Client: A tryptophan on a loop, flanked by a tyrosine and a phenylalanine, marks this site on a CBS-domain-containing protein from Magnetobacterium.

The target sequence is: MIGDKKVQEMMVDIFEMPHIPYWFTIKQALRLLRKSYPDVKSYPYSMMILVFDEKYHLLGSVSIQEILRGLEPEILSPAMLVGAFKDDCQLPATSWEALFDIKGKEVLQHPVSEIMTPIDTFVNHDDPVTKAAYMMFCHNIPILPVLEGKKKLLGIIRMADIFHCIAAAI

The starting minibinder, 77 residues long, is: MSKKFKERRKKYQEFGEENGISNFDNADAILEIIFDDDPEELKSEEADELVDLAFDWAAEQKKAGKKVVVIFKLSDN

Structure prediction before any mutation:
Amino acid sequence: MIGDKKVQEMMVDIFEMPHIPYWFTIKQALRLLRKSYPDVKSYPYSMMILVFDEKYHLLGSVSIQEILRGLEPEILSPAMLVGAFKDDCQLPATSWEALFDIKGKEVLQHPVSEIMTPIDTFVNHDDPVTKAAYMMFCHNIPILPVLEGKKKLLGIIRMADIFHCIAAAI
Amino acid sequence: MSKKFKERRKKYQEFGEENGISNFDNADAILEIIFDDDPEELKSEEADELVDLAFDWAAEQKKAGKKVVVIFKLSDN
């Protein structure tokens, strides 16, 4: 039963996760993501990088969505998208083909701290996977750090890991 | 170092000290790379190339079954 599964059984070991400091550029994060996940079609939800401070304390994460939003902040910011819904999602000032024309753009040099999703919620390694699922929905986050004790980071459990667990039980 | 960069650095240092969770004590190997605290160096093609080499090193160690970490630091003062 899925309720009998523990987080440690489904988590990704911290040494398996790509990680960078917060002052790395979006360009460097994109290059690392490409190196770390060469088969992008297999597990797109699994594509993420952990972001750390200079003493390597966990700060947040960057996934495909954060990267893409960060490459077109003038178009894809939440505020701009609210306006777009009022205009039936039209792109009146440019062509569709111009989106993500980023070669040589300064936006690639922006630090990942400007686009990362902060992480300040966690679960313990011996918590049930179902608790991790509930916490992800409760806090509207797709990923939780997994601890042993109070501060020992063992790994990461992702919404995709929980989905896989559920799907395998059917 | 710009005023904006220094403020961001201080913010994240404070956050990390208050919430600090990490664990790389069990690494088989650690590669430490230290950059000067200079925004122009951090954005240079040379920095990008060094970062790529470090990650290539980590990938080779992983293929060998080793648990490794690359740690990127900015120099103090």
């Amino acid at each position: 039963m899925i309720g009998d599964k523990k987080v440690q059984e489904m988590m990704v070991d911290i040494f398996e996760m790509p990680h960078i400091p917060y002052w790395f550029t979006i360009k460097q994060a994109l290059r690392l993501l490409r190196k770390s996940y060469p088969d992008v079609k297999s597990y797109p939800y699994s594509m993420m990088i952990l972001v750390f401070d200079e003493k390597y304390h966990l700060l947040g994460s960057v996934s495909i969505q954060e990267i893409l939003r960060g490459l077109e902040p003038e178009i894809l910011s939440p505020a701009m998208l609210v306006g777009a819904f009022k205009d039936d999602c039209q792109l009146p000032a440019t062509s569709w083909e111009a989106l993500f024309d980023i070669k040589g753009k300064e936006v690639l040099q922006h630090p990942v701290s400007e686009i990362m999703t902060p992480i300040d919620t966690f679960v313990n390694h011996d918590d049930p996977v179902t608790k991790a699922a509930y916490m992800m929905f409760c806090h509207n986050i797709p990923i939780l750090p997994v601890l042993e004790g109070k501060k020992k980071l063992l790994g990461i459990i992702r919404m995709a890991d929980i989905f896989h667990c559920i799907a395998a039980a059917i | 170092m710009s005023k904006k960069f220094k403020e961001r650095r201080k913010k994240y240092q404070e956050f990390g000290e208050e919430n600090g969770i990490s664990n790389f004590d069990n690494a088989d190997a650690i590669l430490e790379i230290i950059f000067d605290d200079d925004p122009e160096e951090l954005k240079s093609e040379e920095a990008d190339e060094l970062v790529d080499l470090a990650f290539d090193w980590a990938a080779e160690q992983k293929k060998a079954g080793k648990k490794v970490v690359v740690i990127f630091k900015l120099s103090d003062n």

Consultant: That is the target's Trp23. Bear in mind that every structure and binding effect we discuss comes from a computer model, and none is measured. Each variant carries mutations in the binder and is compared with the parent, the best design so far.

Client: In the binder's second strand, Val69 rests on target His19, while Phe72 covers target Pro21, Trp23 and Phe24. Is this binder improved by V69I with F72L?

Consultant: It appears not; predicted binding worsens, so the parent stays. Ile69 adds contact with target Tyr56. Leu72 keeps those packing partners but loses a backbone hydrogen bond to Tyr56. Leucine may cover the aromatic patch less fully, though either mutation could be responsible.

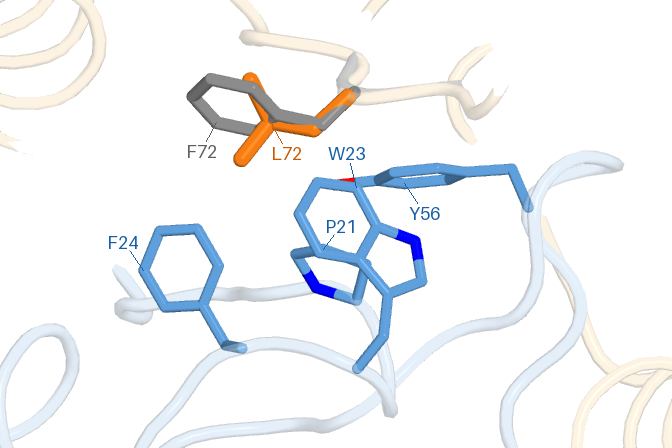
F72L beside target Pro21, Trp23, Phe24 and Tyr56, with the old side chain gray, the new one orange and target residues blue. Throughout, dashed lines are the polar contacts of just the one model drawn; only those that persist from model to model count as bonds in the text.

Client: Binder Phe15, in the first helix, touches target Leu59, and binder Val51, in the third, touches target Phe24. How would F15E and V51I change the interaction?

Consultant: They are predicted to strengthen it, and both are carried forward. Glu15 makes no lasting contact, while Ile51 reaches target Gln28 as well as Phe24. The extra carbon plausibly fills space there, but its effect isn't isolated.

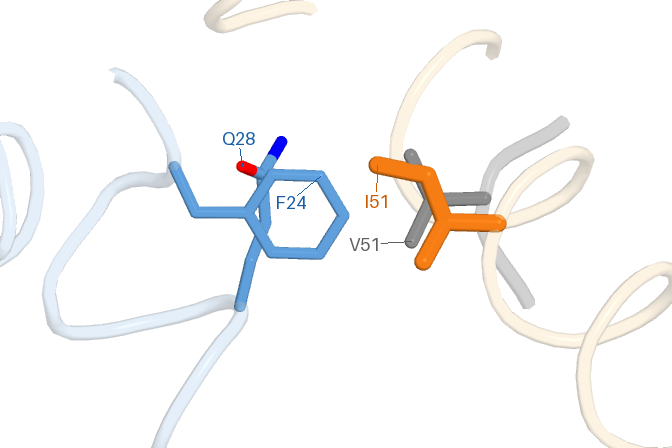
V51I with target Phe24 and Gln28.

Client: Your verdict on M1K, N23L and N26L: a help, a hindrance, or neither? All sit in binder loops, where Met1 grazes target Glu114, Asn23 lies against target Lys152, and Asn26 brushes target Phe15.

Consultant: A major hindrance in the prediction, so we keep the parent. The variant can't be placed reliably on the target, leaving no contacts to interpret. Replacing two asparagines, which often support turns, might disturb the loop's shape.

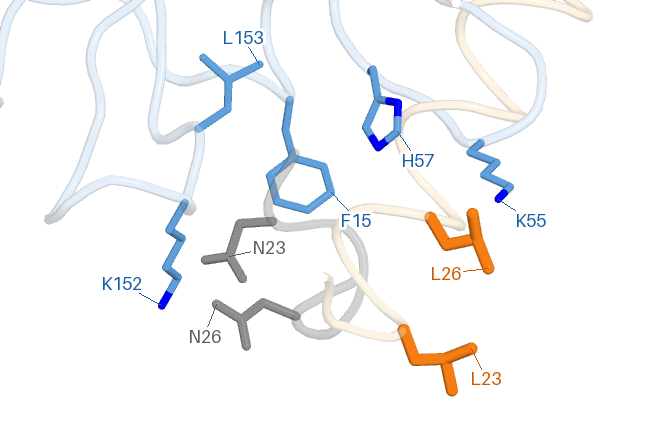
N23L and N26L laid onto the parent's pose, near target Phe15, Lys55, His57, Lys152 and Leu153.

Client: Do F55L and L74Y improve the binder? Its third-helix Phe55 contacts target Phe24 and Leu32, and its second-strand Leu74 contacts target Trp23.

Consultant: Apparently not; modelled binding weakens, and neither is kept. Tyr74 still meets Trp23, but Leu55 trades target Phe24 for Lys35 while retaining Leu32. Losing the contact between aromatic rings is a possible cause.

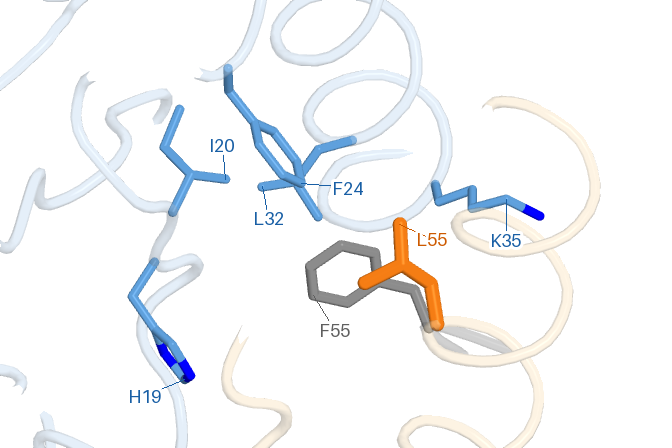
F55L among target His19, Ile20, Phe24, Leu32 and Lys35.

Client: What would N23S, A27V and F72R do to the interaction? In the binder's loop, Asn23 touches target Lys152 and Ala27 touches target Phe15; binder Phe72 occupies the Trp23 patch.

Consultant: They would weaken it greatly, the model predicts, and the parent stands. No dependable bound arrangement emerges. I suspect the cost of burying a charged arginine among nonpolar rings, although the other mutations may contribute.

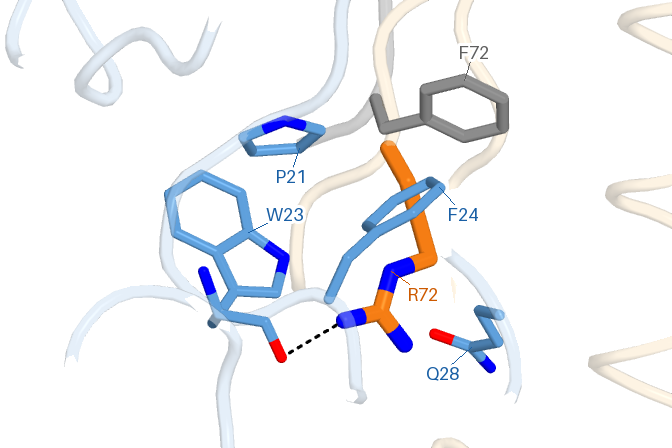
F72R with target Pro21, Trp23, Phe24 and Gln28.

Client: Binder Lys3 and Leu53, in the first and third helices, have no regular partner on the target. Are K3E and L53K a help, a hindrance, or neither?

Consultant: Neither, really, as computed, so the parent is unchanged. The new side chains don't engage the target either, which probably explains why their charges matter little.

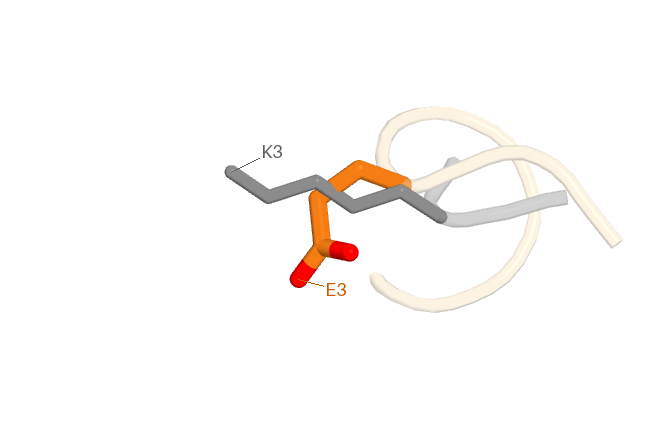
K3E, with no target residue near enough to draw.

Client: Binder Glu18, in the first helix, just reaches target Lys151, and binder Ala47, in the third, skims target Gln28. Is the design improved by E18H and A47L?

Consultant: It appears not; predicted binding is about the same, and we leave both behind. His18 has no consistent contact, and Leu47 still only skims Gln28. Both positions seem peripheral.

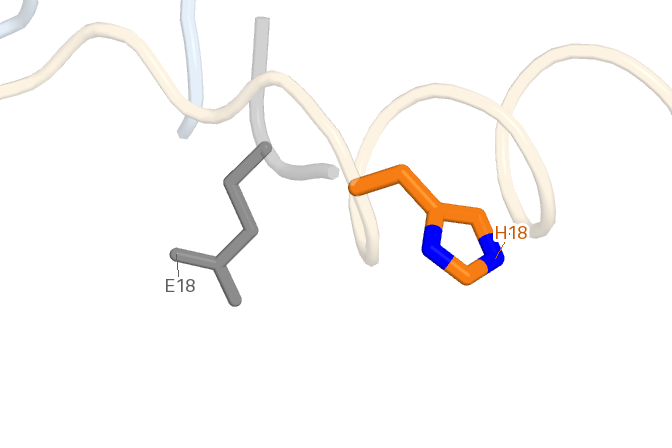
E18H, with the parent laid onto the new pose and no target residue within drawing range.

Client: How would F5E and N23D affect binding? The binder's first-helix Phe5 lies on target Tyr22, Leu59, Ser113 and Met116, and its Asn23 on target Lys152.

Consultant: They likely wouldn't change it, by the prediction, so the parent remains. Glu5 only grazes target Ser113 and Met116, and Asp23 only grazes target Leu153. The contacts don't explain why losing that packing costs so little.

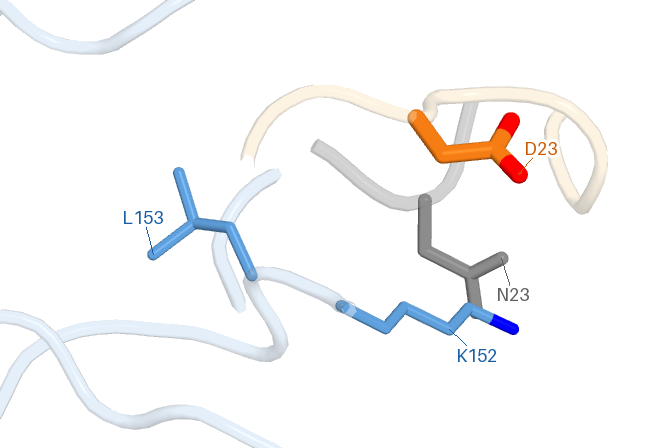
N23D beside target Lys152 and Leu153.

Client: Could I have your verdict on E18K, N19R and D36A? In the binder's first helix, Glu18 brushes target Lys151, and Asn19 brushes target Lys150 and Lys151. Its loop residue Asp36 has no stable contact.

Consultant: A predicted help, and this becomes the parent. Arg19 hydrogen-bonds to the backbone of target Ile119 and lies against Asp120 and Phe122, while Lys18 and Ala36 form no lasting contacts. Arginine's reach and flat, positive tip suit such an acidic and aromatic spot, making it the likeliest contributor, though it isn't tested alone.

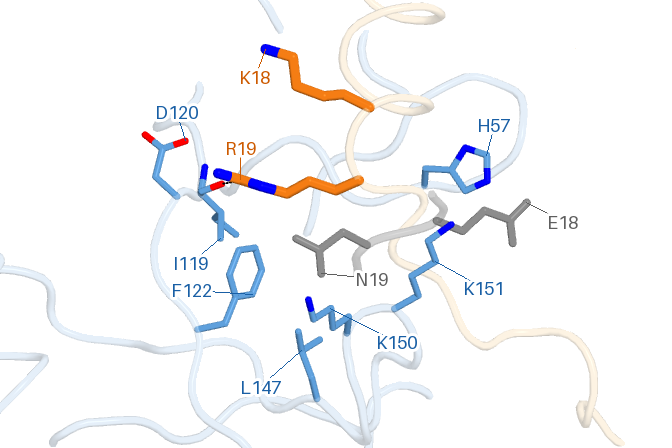
N19R and E18K with target His57, Ile119, Asp120, Phe122, Leu147, Lys150 and Lys151.

Client: Is this parent improved by G16A and N23D? Its first-helix Gly16 lightly touches target Asp53, His57 and Leu59. Its Asn23 now contacts target Lys152 and Leu153, hydrogen-bonding to the latter's backbone.

Consultant: It seems not; computed binding worsens, and both are dropped. Ala16 presses on His57, Asp23 loses the hydrogen bond, and binder Ile21 loses its backbone pairing with target Leu58. Since N23D is tolerated in an earlier variant, the added methyl may be shifting the loop, though Asn23 also has more to lose in this parent.

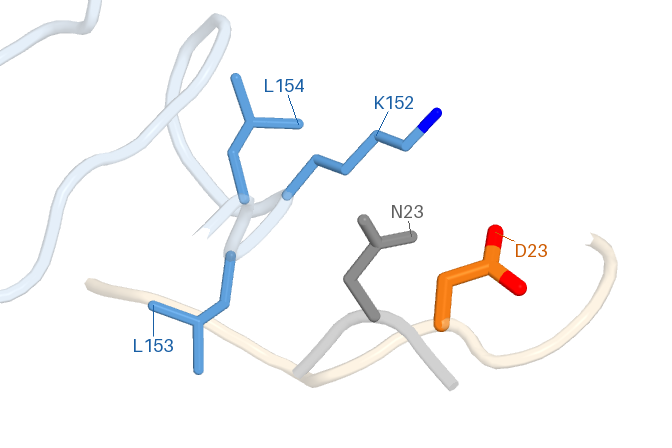
N23D near target Lys152, Leu153 and Leu154.

Client: In the binder's loop, Gly20 skims target His57 and Lys151, and Ala27 rests on target Phe15. How would G20S and A27V change the interaction?

Consultant: They are expected to weaken it, so the parent holds. Val27 keeps its partner, and Ser20 pairs with the backbone of target Lys151 and Leu153. Binder Arg19 takes over Ile21's backbone bond to target Leu58, suggesting that the loop slips into a less favorable alignment.

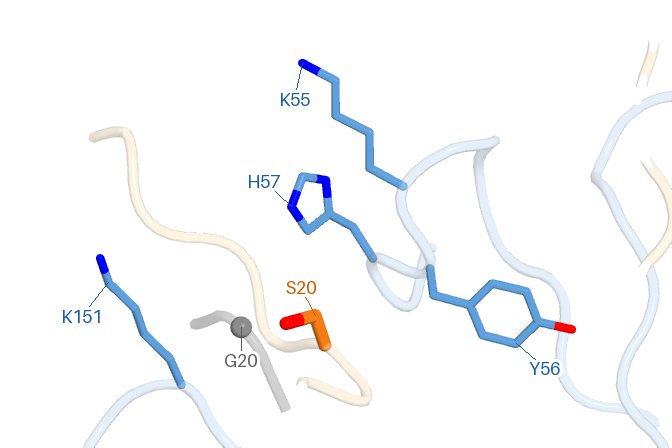
G20S with target Lys55, Tyr56, His57 and Lys151, the parent laid onto the new pose.

Client: Would E49P and K62M help, hinder, or do neither? In the binder's third helix, Glu49 has no regular target contact, while Lys62 hydrogen-bonds to the backbone of target Phe15.

Consultant: Hinder, according to the model; neither goes forward. Met62 cannot make that bond and scarcely reaches Phe15. Pro49 stays off the target but could strain the helix, so either might be at fault.

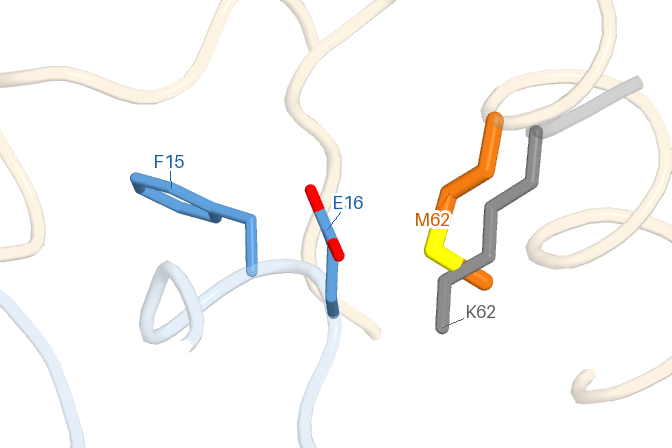
K62M beside target Phe15 and Glu16.

Client: Binder Ala27 sits on target Phe15, and the binder's third-helix Asp56 forms a salt bridge with target Lys35. Do A27G and D56E make a better binder?

Consultant: It appears not; predicted binding declines, and the parent stays. Glu56 preserves the bridge, but Gly27 hardly meets Phe15, and binder Phe24 comes away from target Ile14 and Phe15. Removing the methyl may loosen this loop.

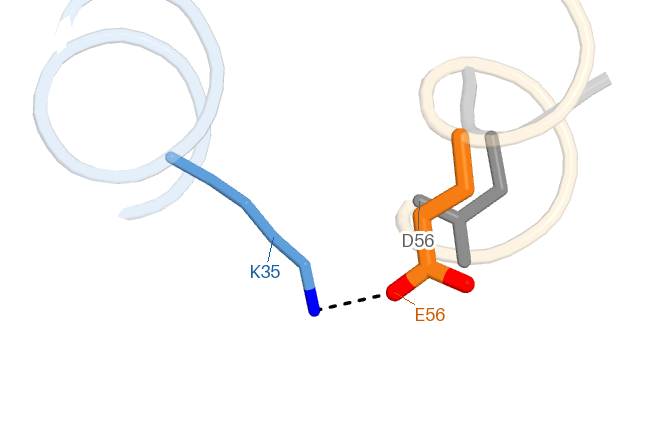
D56E with target Lys35.

Client: How would Y12F and G16A alter binding? In the binder's first helix, Tyr12 contacts target Tyr22, Leu59, Ser113 and Met116, and Gly16 grazes target Asp53, His57 and Leu59.

Consultant: They would weaken it in the model, so both are set aside. Phe12 loses Tyr22, and Ala16 settles against Asp53 and Leu59. Both variants containing G16A fare worse, which suggests limited room there, but the missing hydroxyl could also matter.

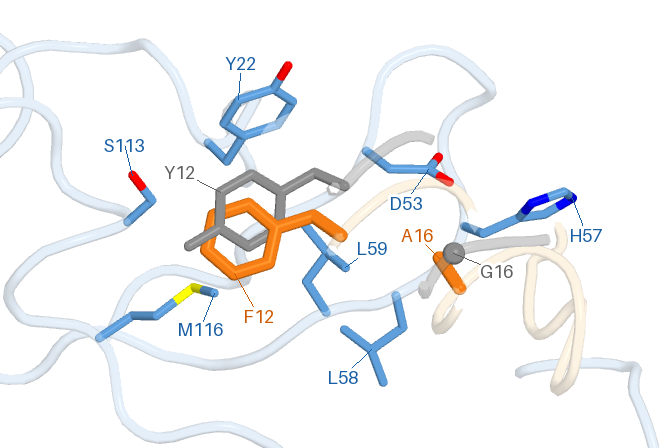
Y12F and G16A among target Tyr22, Asp53, His57, Leu58, Leu59, Ser113 and Met116.

Client: What is your verdict on L42M with F72L? The binder's second-helix Leu42 touches target Trp23 and makes a backbone hydrogen bond to Gln28. Its Phe72 covers target Pro21, Trp23 and Phe24, with a backbone bond to Tyr56.

Consultant: A predicted hindrance, so the parent is retained. Both replacements preserve those contacts, but binder Phe55 loses target Phe24. This second setback with F72L suggests the patch prefers a ring, though that mutation never appears alone.

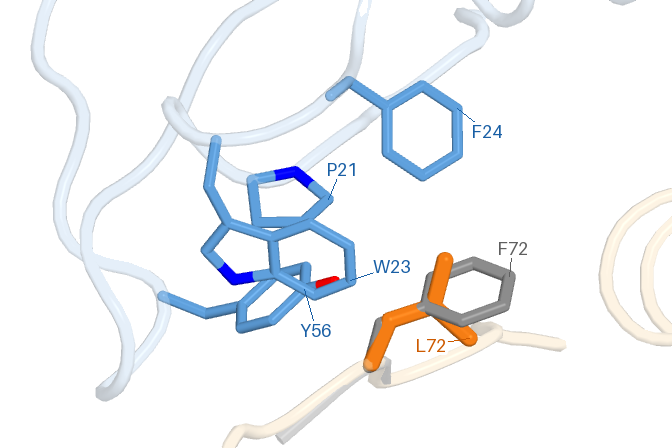
F72L against target Pro21, Trp23, Phe24 and Tyr56.

Client: The binder's first-helix Gln13 brushes target Asp53 and Lys55, and its loop residue Asp37 has no settled contact. Is it improved by Q13K and D37P?

Consultant: It appears so; predicted binding strengthens, and both are kept. Lys13 only brushes Asp53 and Pro37 doesn't engage the target, so the contacts offer little explanation. Lysine might be attracted to the target's acidic Asp53 and Glu54, or proline might stiffen its loop.

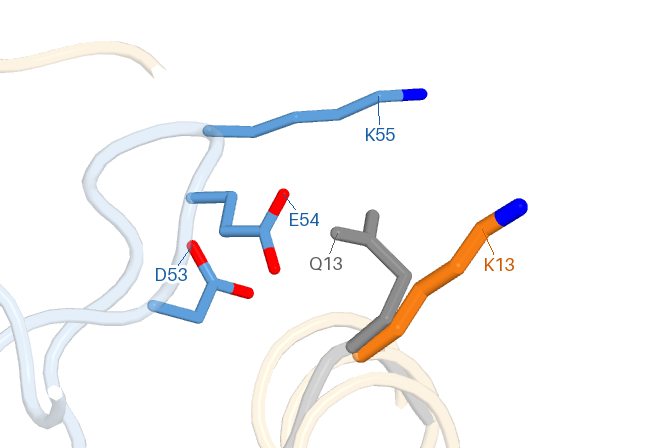
Q13K near target Asp53, Glu54 and Lys55.

Client: Which design comes out best overall?

Consultant: That variant, carrying Q13K, F15E, E18K, N19R, D36A, D37P and V51I. It is predicted to bind far better than the starting design, with a confidently modelled interface.

Its sequence is: MSKKFKERRKKYKEEGEKRGISNFDNADAILEIIFAPDPEELKSEEADELIDLAFDWAAEQKKAGKKVVVIFKLSDN

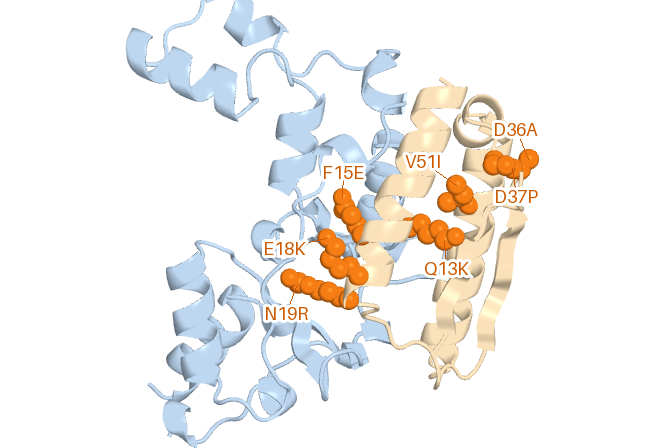
The whole final complex, with the target pale blue, the binder pale orange and side chains that differ from the start as orange spheres.

Client: So what does this target want from a binder?

Consultant: The predictions favor hydrophobic cover for target Trp23 and Phe24: rings at binder positions 35, 55 and 72, supported by Leu42, Ile51 and Leu74. Alongside, binder Asp48, Asp52 and Asp56 pair with target Lys27, Arg31 and Lys35, and binder Lys62 bonds to the target's backbone.

In the binder's first helix, they favor Tyr12, a tiny Gly16, and positive side chains facing acids: Lys4 and Arg8 at target Glu114, Arg9 at target Glu54, and Arg19 at target Asp120. The following loop hydrogen-bonds to the target's backbone through Ile21, Ser22 and Asn23, and sets its Phe24 and Ala27 against target Phe15.

Because the mutations come in groups, these preferences are inferences. Still, the predictions argue against shrinking the binder's rings at 55 and 72, putting a charge at 72, enlarging Gly16 or Gly20, resizing Ala27, or replacing both loop asparagines at 23 and 26 with leucine.